Client: A tryptophan sits among leucines and arginines at this site on the Fe2OG dioxygenase domain-containing protein from a Myxococcales bacterium.

The target sequence is: MTEARDTIRETLTPATQITIREQVRATLDRSPLVRPTTPNGMAMRVRVSAAGRFGWVGDGAYRYDEADSRGKPWPPIPELWKAIADRVAGPHAWDCAIVNWYDEDASLGWHRDQSERDTSLPIVTISLGDSCSWAIRADEGGPVSRCRLETGDVTLLAGETRGYFHTIERLIAAPLFSPLSKRGRLSVTIRVAG

The starting minibinder, of 85 residues, is: MDLRKILEEIIRKLVEEGEEKARAPIPDLSEKELVELFRLNRELAEEANKKTGKNLIFRLKVRKGYVEIEVEEVDPKDKDIAKFI

In silico complex, binder last:
Amino acid sequence: MTEARDTIRETLTPATQITIREQVRATLDRSPLVRPTTPNGMAMRVRVSAAGRFGWVGDGAYRYDEADSRGKPWPPIPELWKAIADRVAGPHAWDCAIVNWYDEDASLGWHRDQSERDTSLPIVTISLGDSCSWAIRADEGGPVSRCRLETGDVTLLAGETRGYFHTIERLIAAPLFSPLSKRGRLSVTIRVAG
Amino acid sequence: MDLRKILEEIIRKLVEEGEEKARAPIPDLSEKELVELFRLNRELAEEANKKTGKNLIFRLKVRKGYVEIEVEEVDPKDKDIAKFI
Repeated sequence: MTEARDTIRETLTPATQITIREQVRATLDRSPLVRPTTPNGMAMRVRVSAAGRFGWVGDGAYRYDEADSRGKPWPPIPELWKAIADRVAGPHAWDCAIVNWYDEDASLGWHRDQSERDTSLPIVTISLGDSCSWAIRADEGGPVSRCRLETGDVTLLAGETRGYFHTIERLIAAPLFSPLSKRGRLSVTIRVAG
Repeated sequence: MDLRKILEEIIRKLVEEGEEKARAPIPDLSEKELVELFRLNRELAEEANKKTGKNLIFRLKVRKGYVEIEVEEVDPKDKDIAKFI
């Protein structure tokens, strides 16, 4: 079983983190954050937007969609985000970057990513802001491995870990340096959806 | 270079003169200076909010050759989270 800390492949410089925050802000000016709804009608604790050909949506059913909440195309994935993903996972036809915002009391429950057309392809996540408890397990109900993700950390789910269950259990602490103007965690999760 | 003084002057323009954006020239910053600049901006933003009684967000942008701050007064209960990022 791969350990949670071994999913961390790079930590970005403060300058790169600041650039990514600015690019996320521009993305969100075009396609606003929304709270997805679970299939049973409950609002998720995270707010979500996206860039790319596809964004992930939850409005009663989870799916990838070419249109944002206003019915408009998602903004393009910035080249910097794709370059980071290429560096960490090798080049792929990245077509979706999911933007998640976590308030201080937010979490993202245990799940694994299975909605992509080819679930063998890697997922790369950039974390900005407050540190969080990152947990993974190979099997439902199996042993859990945990570590902290810190601002600037880039994680990879690939090979055996691509099918692992994972969760953001809670936010822990404001970092000494944060590119964000507010407490909370911003993540950008880059993948091939279609 | 006196990063605090640079930021104090920018913030004074935003708060006292009513500008929505203000910039000042800077040389290229080291990583440590960049971190210090963001720390100082947060500190000075807190001071400005205490003095004015407002809820102001001071968004710091660093570019080659200059620093810029954009100010926005926000309702802390506003659901449009992108304004706070």

How do they meet?

Consultant: Every complex here is a computed model, so the binding outcomes are predictions too, rather than measurements. The binder's tail puts Ile81 and Ile85 against that tryptophan, Trp101. Its second helix covers target Pro14, Ile18 and Phe177, and its second strand runs past target Arg21, Glu22 and Arg25. Each round mutates the best binder so far, the parent sequence, which is replaced only after a predicted gain.

Client: Round 1 is F84H, in the tail, where the phenylalanine rests against target Lys182. What happens?

Consultant: Predicted binding is essentially unchanged. Histidine keeps that contact, suggesting either ring serves, though binder Ile81 leaves target Arg47.

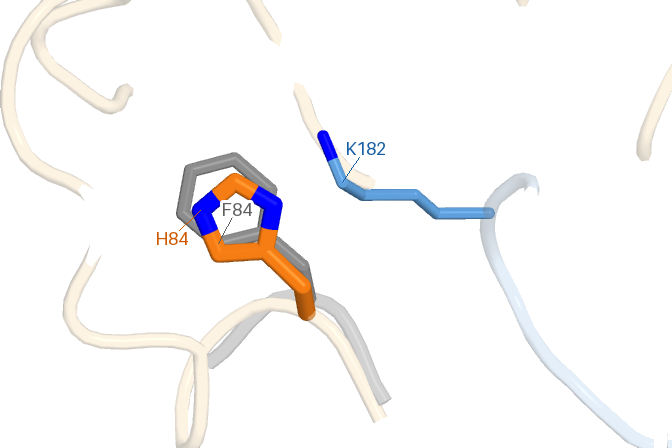
F84H beside target Lys182, with the old side chain gray, the new one orange and target residues blue. Each close-up shows one of several predicted models, with close polar atoms joined by dashes; the text counts only contacts that most of the models share.

Client: Round 2 is V74F, at a loop valine with no lasting target contact.

Consultant: This is a large predicted gain, and V74F enters the parent sequence. Phe74 lies against target Lys182 and binder Ile57 meets target Ser181, while binder Phe84 and Ile85 ease away from target Lys182 and Arg21, respectively. The ring probably reaches the lysine's hydrocarbon stem where valine cannot.

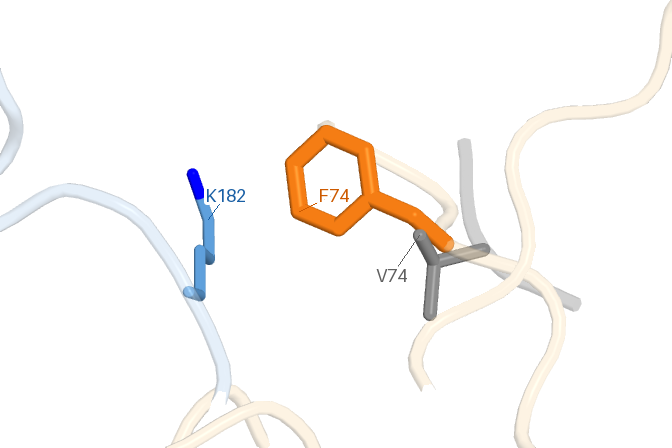
V74F near target Lys182, with the old binder laid onto the new pose.

Client: What about F58I/L60M in round 3? On the strand, Phe58 grazes target Ser181, and the Leu60 backbone hydrogen-bonds to target Arg21.

Consultant: Predicted binding is weaker. Both interactions persist, so the contacts don't explain the loss.

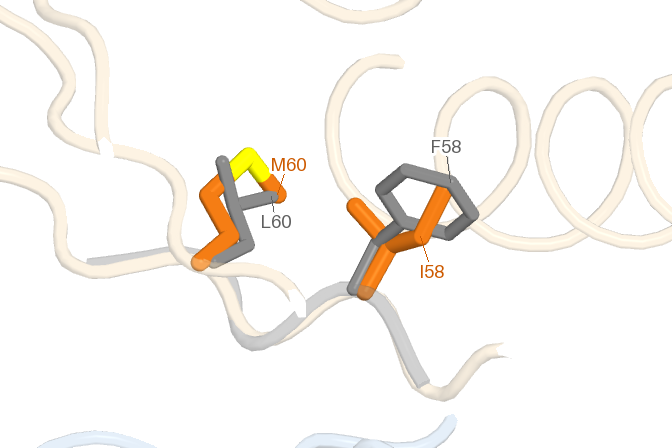
F58I and L60M on the binder.

Client: Round 4 tries R42K/F84W. Helix residue Arg42 only brushes target Ala174, as Phe84 does target Ser181 and Lys182.

Consultant: The pair is expected to reduce affinity sharply. Lys42 finds no steady partner, Trp84 stays peripheral, and binder Ile85 loses target Leu186. The tail may sit less snugly, but neither mutation can be singled out.

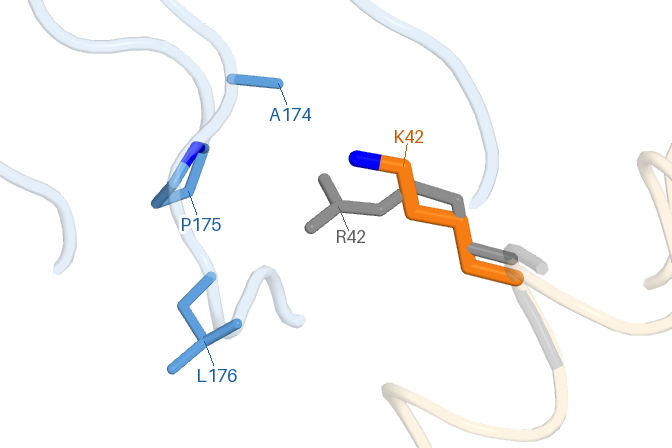
R42K with target Ala174, Pro175 and Leu176.

Client: Round 5, F58L/F84L, replaces rings that both skim target Ser181, with Phe84 also near target Lys182.

Consultant: A large predicted loss follows. Leu84 settles against Lys182, but the contacts gained in round 2 disappear. Binder Arg59 also shifts from target Arg25 toward the similarly positive target Arg21. Either rearrangement could contribute.

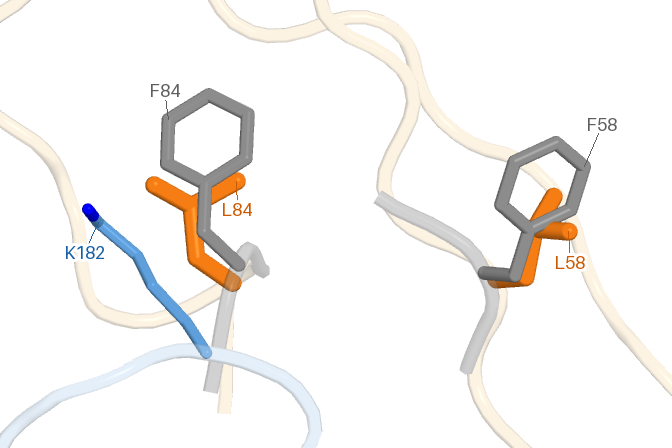
F58L and F84L with target Lys182.

Client: Round 6 is F58Y/R63E. Phe58 lightly touches target Ser181, and Arg63, on the same strand, forms a salt bridge with target Glu22.

Consultant: Predicted binding holds about level. Tyr58 keeps the light touch, Glu63 has no stable partner, and binder Ile85 again leans on target Arg21. The salt bridge seems dispensable, unless the other changes compensate.

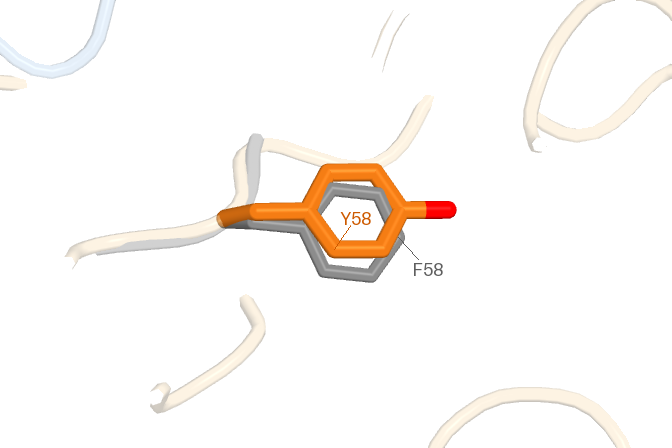
F58Y on the binder.

Client: And L60V/F84Y in round 7? Leu60 bonds through its backbone to target Arg21, while Phe84 skirts target Ser181 and Lys182.

Consultant: Predicted binding is improved, so both join V74F in the parent sequence. Val60 keeps the bond, and Tyr84 additionally grazes target Arg25. Binder Glu31 now contacts target Thr13 and Ala15, hydrogen-bonding to the latter's backbone. Valine's preference for strands may help seat the binder, though either mutation could be responsible.

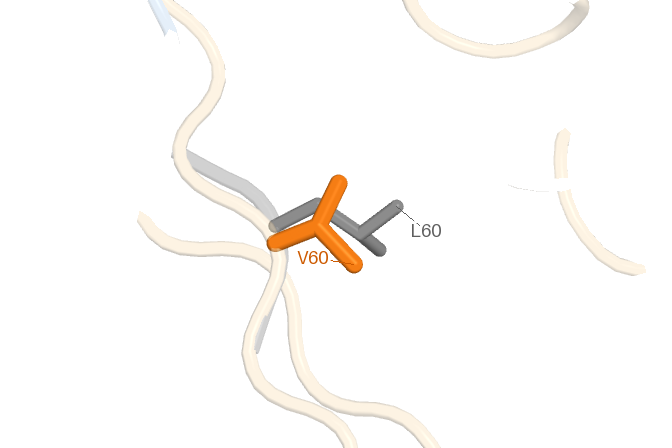
L60V on the binder.

Client: Round 8 brings R42M/K83V. In this parent sequence, Arg42 hydrogen-bonds to the backbone of target Ala174, and the tail's Lys83 uses its own backbone to bond with target Arg25.

Consultant: Predicted binding is much weaker. Met42 lies against target Ser181 and Lys182, but both bonds vanish, along with binder Glu31's new contacts. Methionine's side chain cannot donate a hydrogen bond, and valine may reshape the tail.

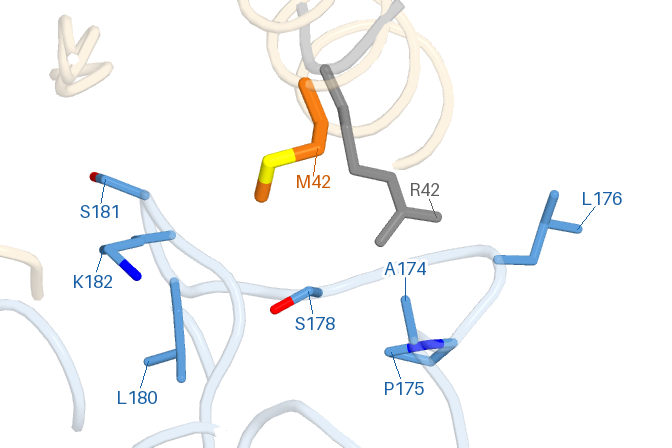
R42M with target residues including Ala174, Ser181 and Lys182.

Client: Round 9 is K61M, at a strand lysine just within reach of target Glu22.

Consultant: There is no real predicted change. Methionine is equally marginal, and binder Arg63 loses its salt bridge to Glu22, again suggesting that this pairing matters little.

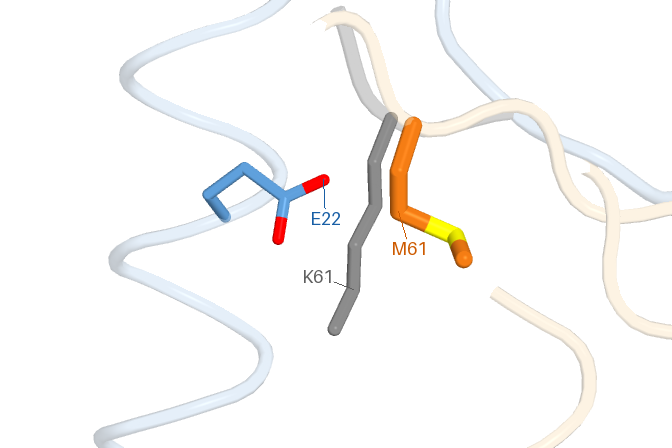
K61M beside target Glu22.

Client: Round 10 tries R39W/I85W. Helix residue Arg39 brushes target Leu176. Terminal Ile85 nestles against target Arg21, Trp101 and Leu186, its backbone bonding to target Arg21 and Ser181.

Consultant: The predicted loss is large. Trp39 meets Leu176, and Trp85 keeps the bonds while spreading onto target Val24, Arg25, Leu28, Leu33 and Leu180. Yet binder Glu31 loses target Thr13 and Ala15, so the added bulk may shift the whole binder.

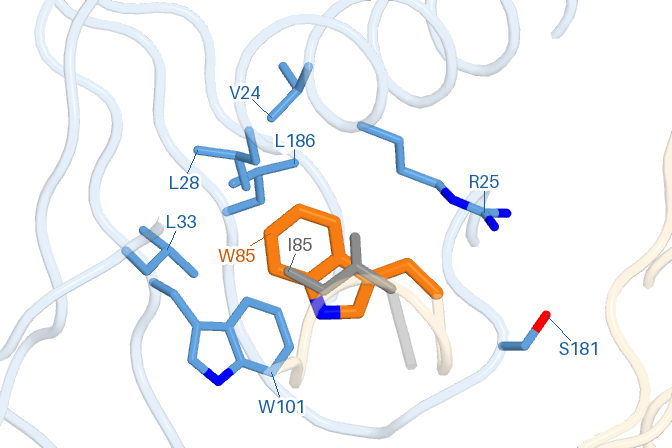
I85W among target residues including Leu28, Leu33, Trp101 and Leu186.

Client: How does R59Y/V60F fare in round 11? Strand residue Arg59 lies against target Ser181 and, despite their shared charge, target Arg25. Val60 has the backbone bond to target Arg21.

Consultant: Predicted binding is greatly reduced. Tyr59 contacts target Arg21 and Arg25 and Phe60 keeps the bond, but position 59 leaves Ser181 and binder Glu31 loses its round 7 contacts. Perhaps fitting these rings costs more than relieving the repulsion saves.

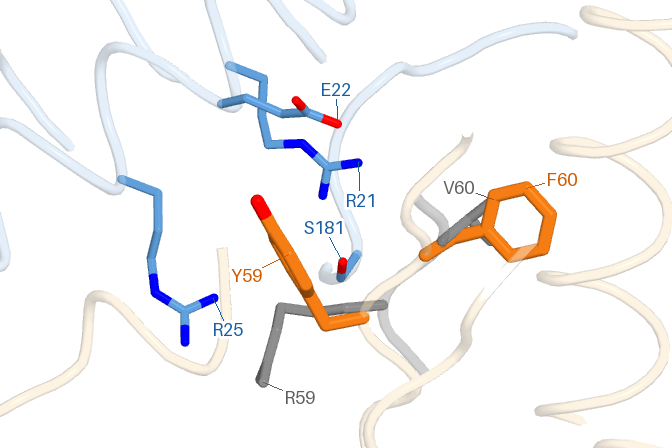
R59Y and V60F with target Arg21, Glu22, Arg25 and Ser181.

Client: Round 12 is Y84G. The tyrosine makes only glancing contact with target Arg25, Ser181 and Lys182.

Consultant: That is expected to reduce affinity greatly. Gly84 has the same neighbors, but binder Arg59 approaches target Arg21, and binder Glu31 again loses target Thr13 and Ala15. Glycine probably makes the tail too flexible.

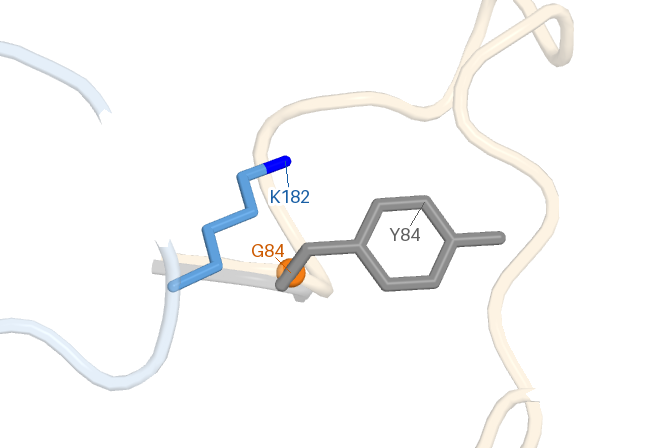
Y84G beside target Lys182.

Client: Round 13 is F38G, where the helix sets a ring against target Ile18, Phe177 and Pro179.

Consultant: Predicted binding is far weaker. Glycine holds none of those contacts, and binder Leu34 and Glu31 lose target Ile18 and Ala15, respectively. Removing the ring likely leaves this hydrophobic patch uncovered.

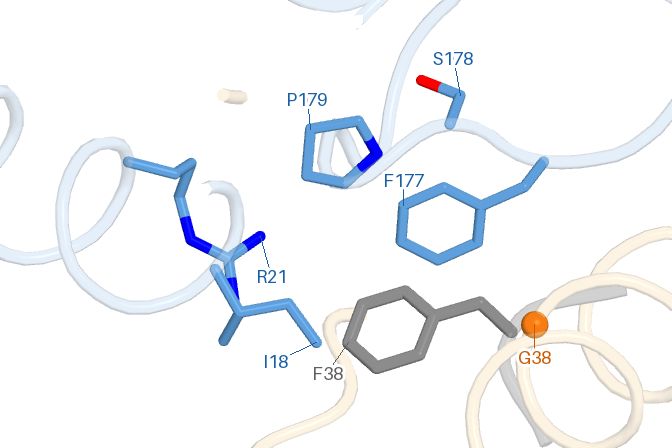
F38G with target residues including Ile18, Phe177 and Pro179.

Client: Round 14, F74D, changes the loop ring resting on target Lys182.

Consultant: It gives a predicted loss, although Asp74 forms a salt bridge with that lysine. An exposed charge pair competes with water and is plausibly worth less than the ring's nonpolar contact.

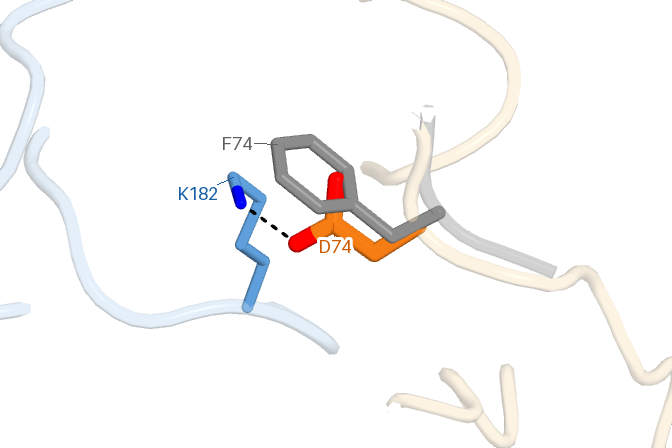
F74D beside target Lys182.

Client: Round 15 is F38L/I85L. Phe38 covers target Ile18, Phe177 and Pro179, while Ile85 fits against target Arg21, Trp101 and Leu186.

Consultant: Together they bring a large predicted loss. Leu38 misses Pro179, Leu85 leans on target Arg25 instead of Arg21, and binder Val60 loses its backbone bond. Shape seems to matter beyond hydrophobicity, though the mutations' effects can't be separated.

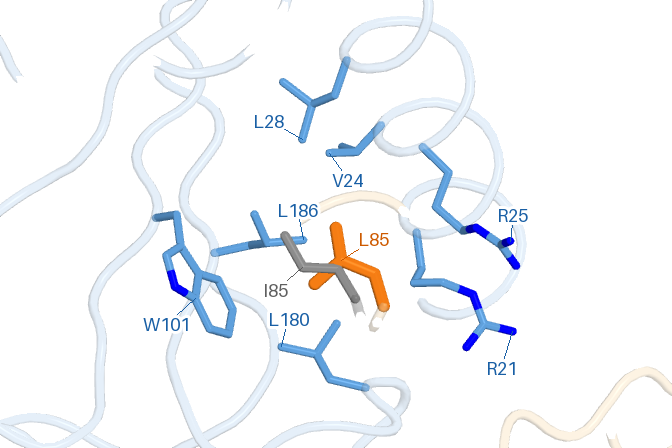
I85L among target residues including Arg21, Arg25, Trp101 and Leu186.

Client: Which design comes out best?

Consultant: It is L60V/V74F/F84Y, with a confidently modeled interface and much stronger predicted binding than the start.

Its sequence is: MDLRKILEEIIRKLVEEGEEKARAPIPDLSEKELVELFRLNRELAEEANKKTGKNLIFRVKVRKGYVEIEVEEFDPKDKDIAKYI

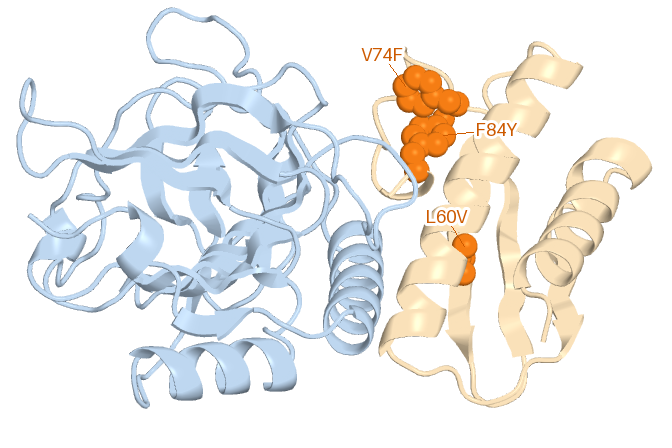
The final complex, with the target pale blue, the binder pale orange and the L60V/V74F/F84Y side chains as orange spheres.

Client: So what does this target want from a binder?

Consultant: The predictions favor well-fitted nonpolar side chains: Phe38 over target Ile18, Phe177 and Pro179, Phe74 against target Lys182, and Ile85 beside target Trp101 and Leu186. They favor Val60 and Tyr84 as a pair, in a pose where binder Glu31 and Arg42 hydrogen-bond to the target's backbone, and the binder's backbone bonds to target Arg21, Arg25 and Ser181. The salt bridge to target Glu22 appears optional.

They disfavor glycine at binder position 38 or 84 and aspartate at 74. On the less certain evidence of paired mutations, they also discourage replacing Arg42 or Ile85, making position 58 aliphatic, or putting rings at 59 and 60.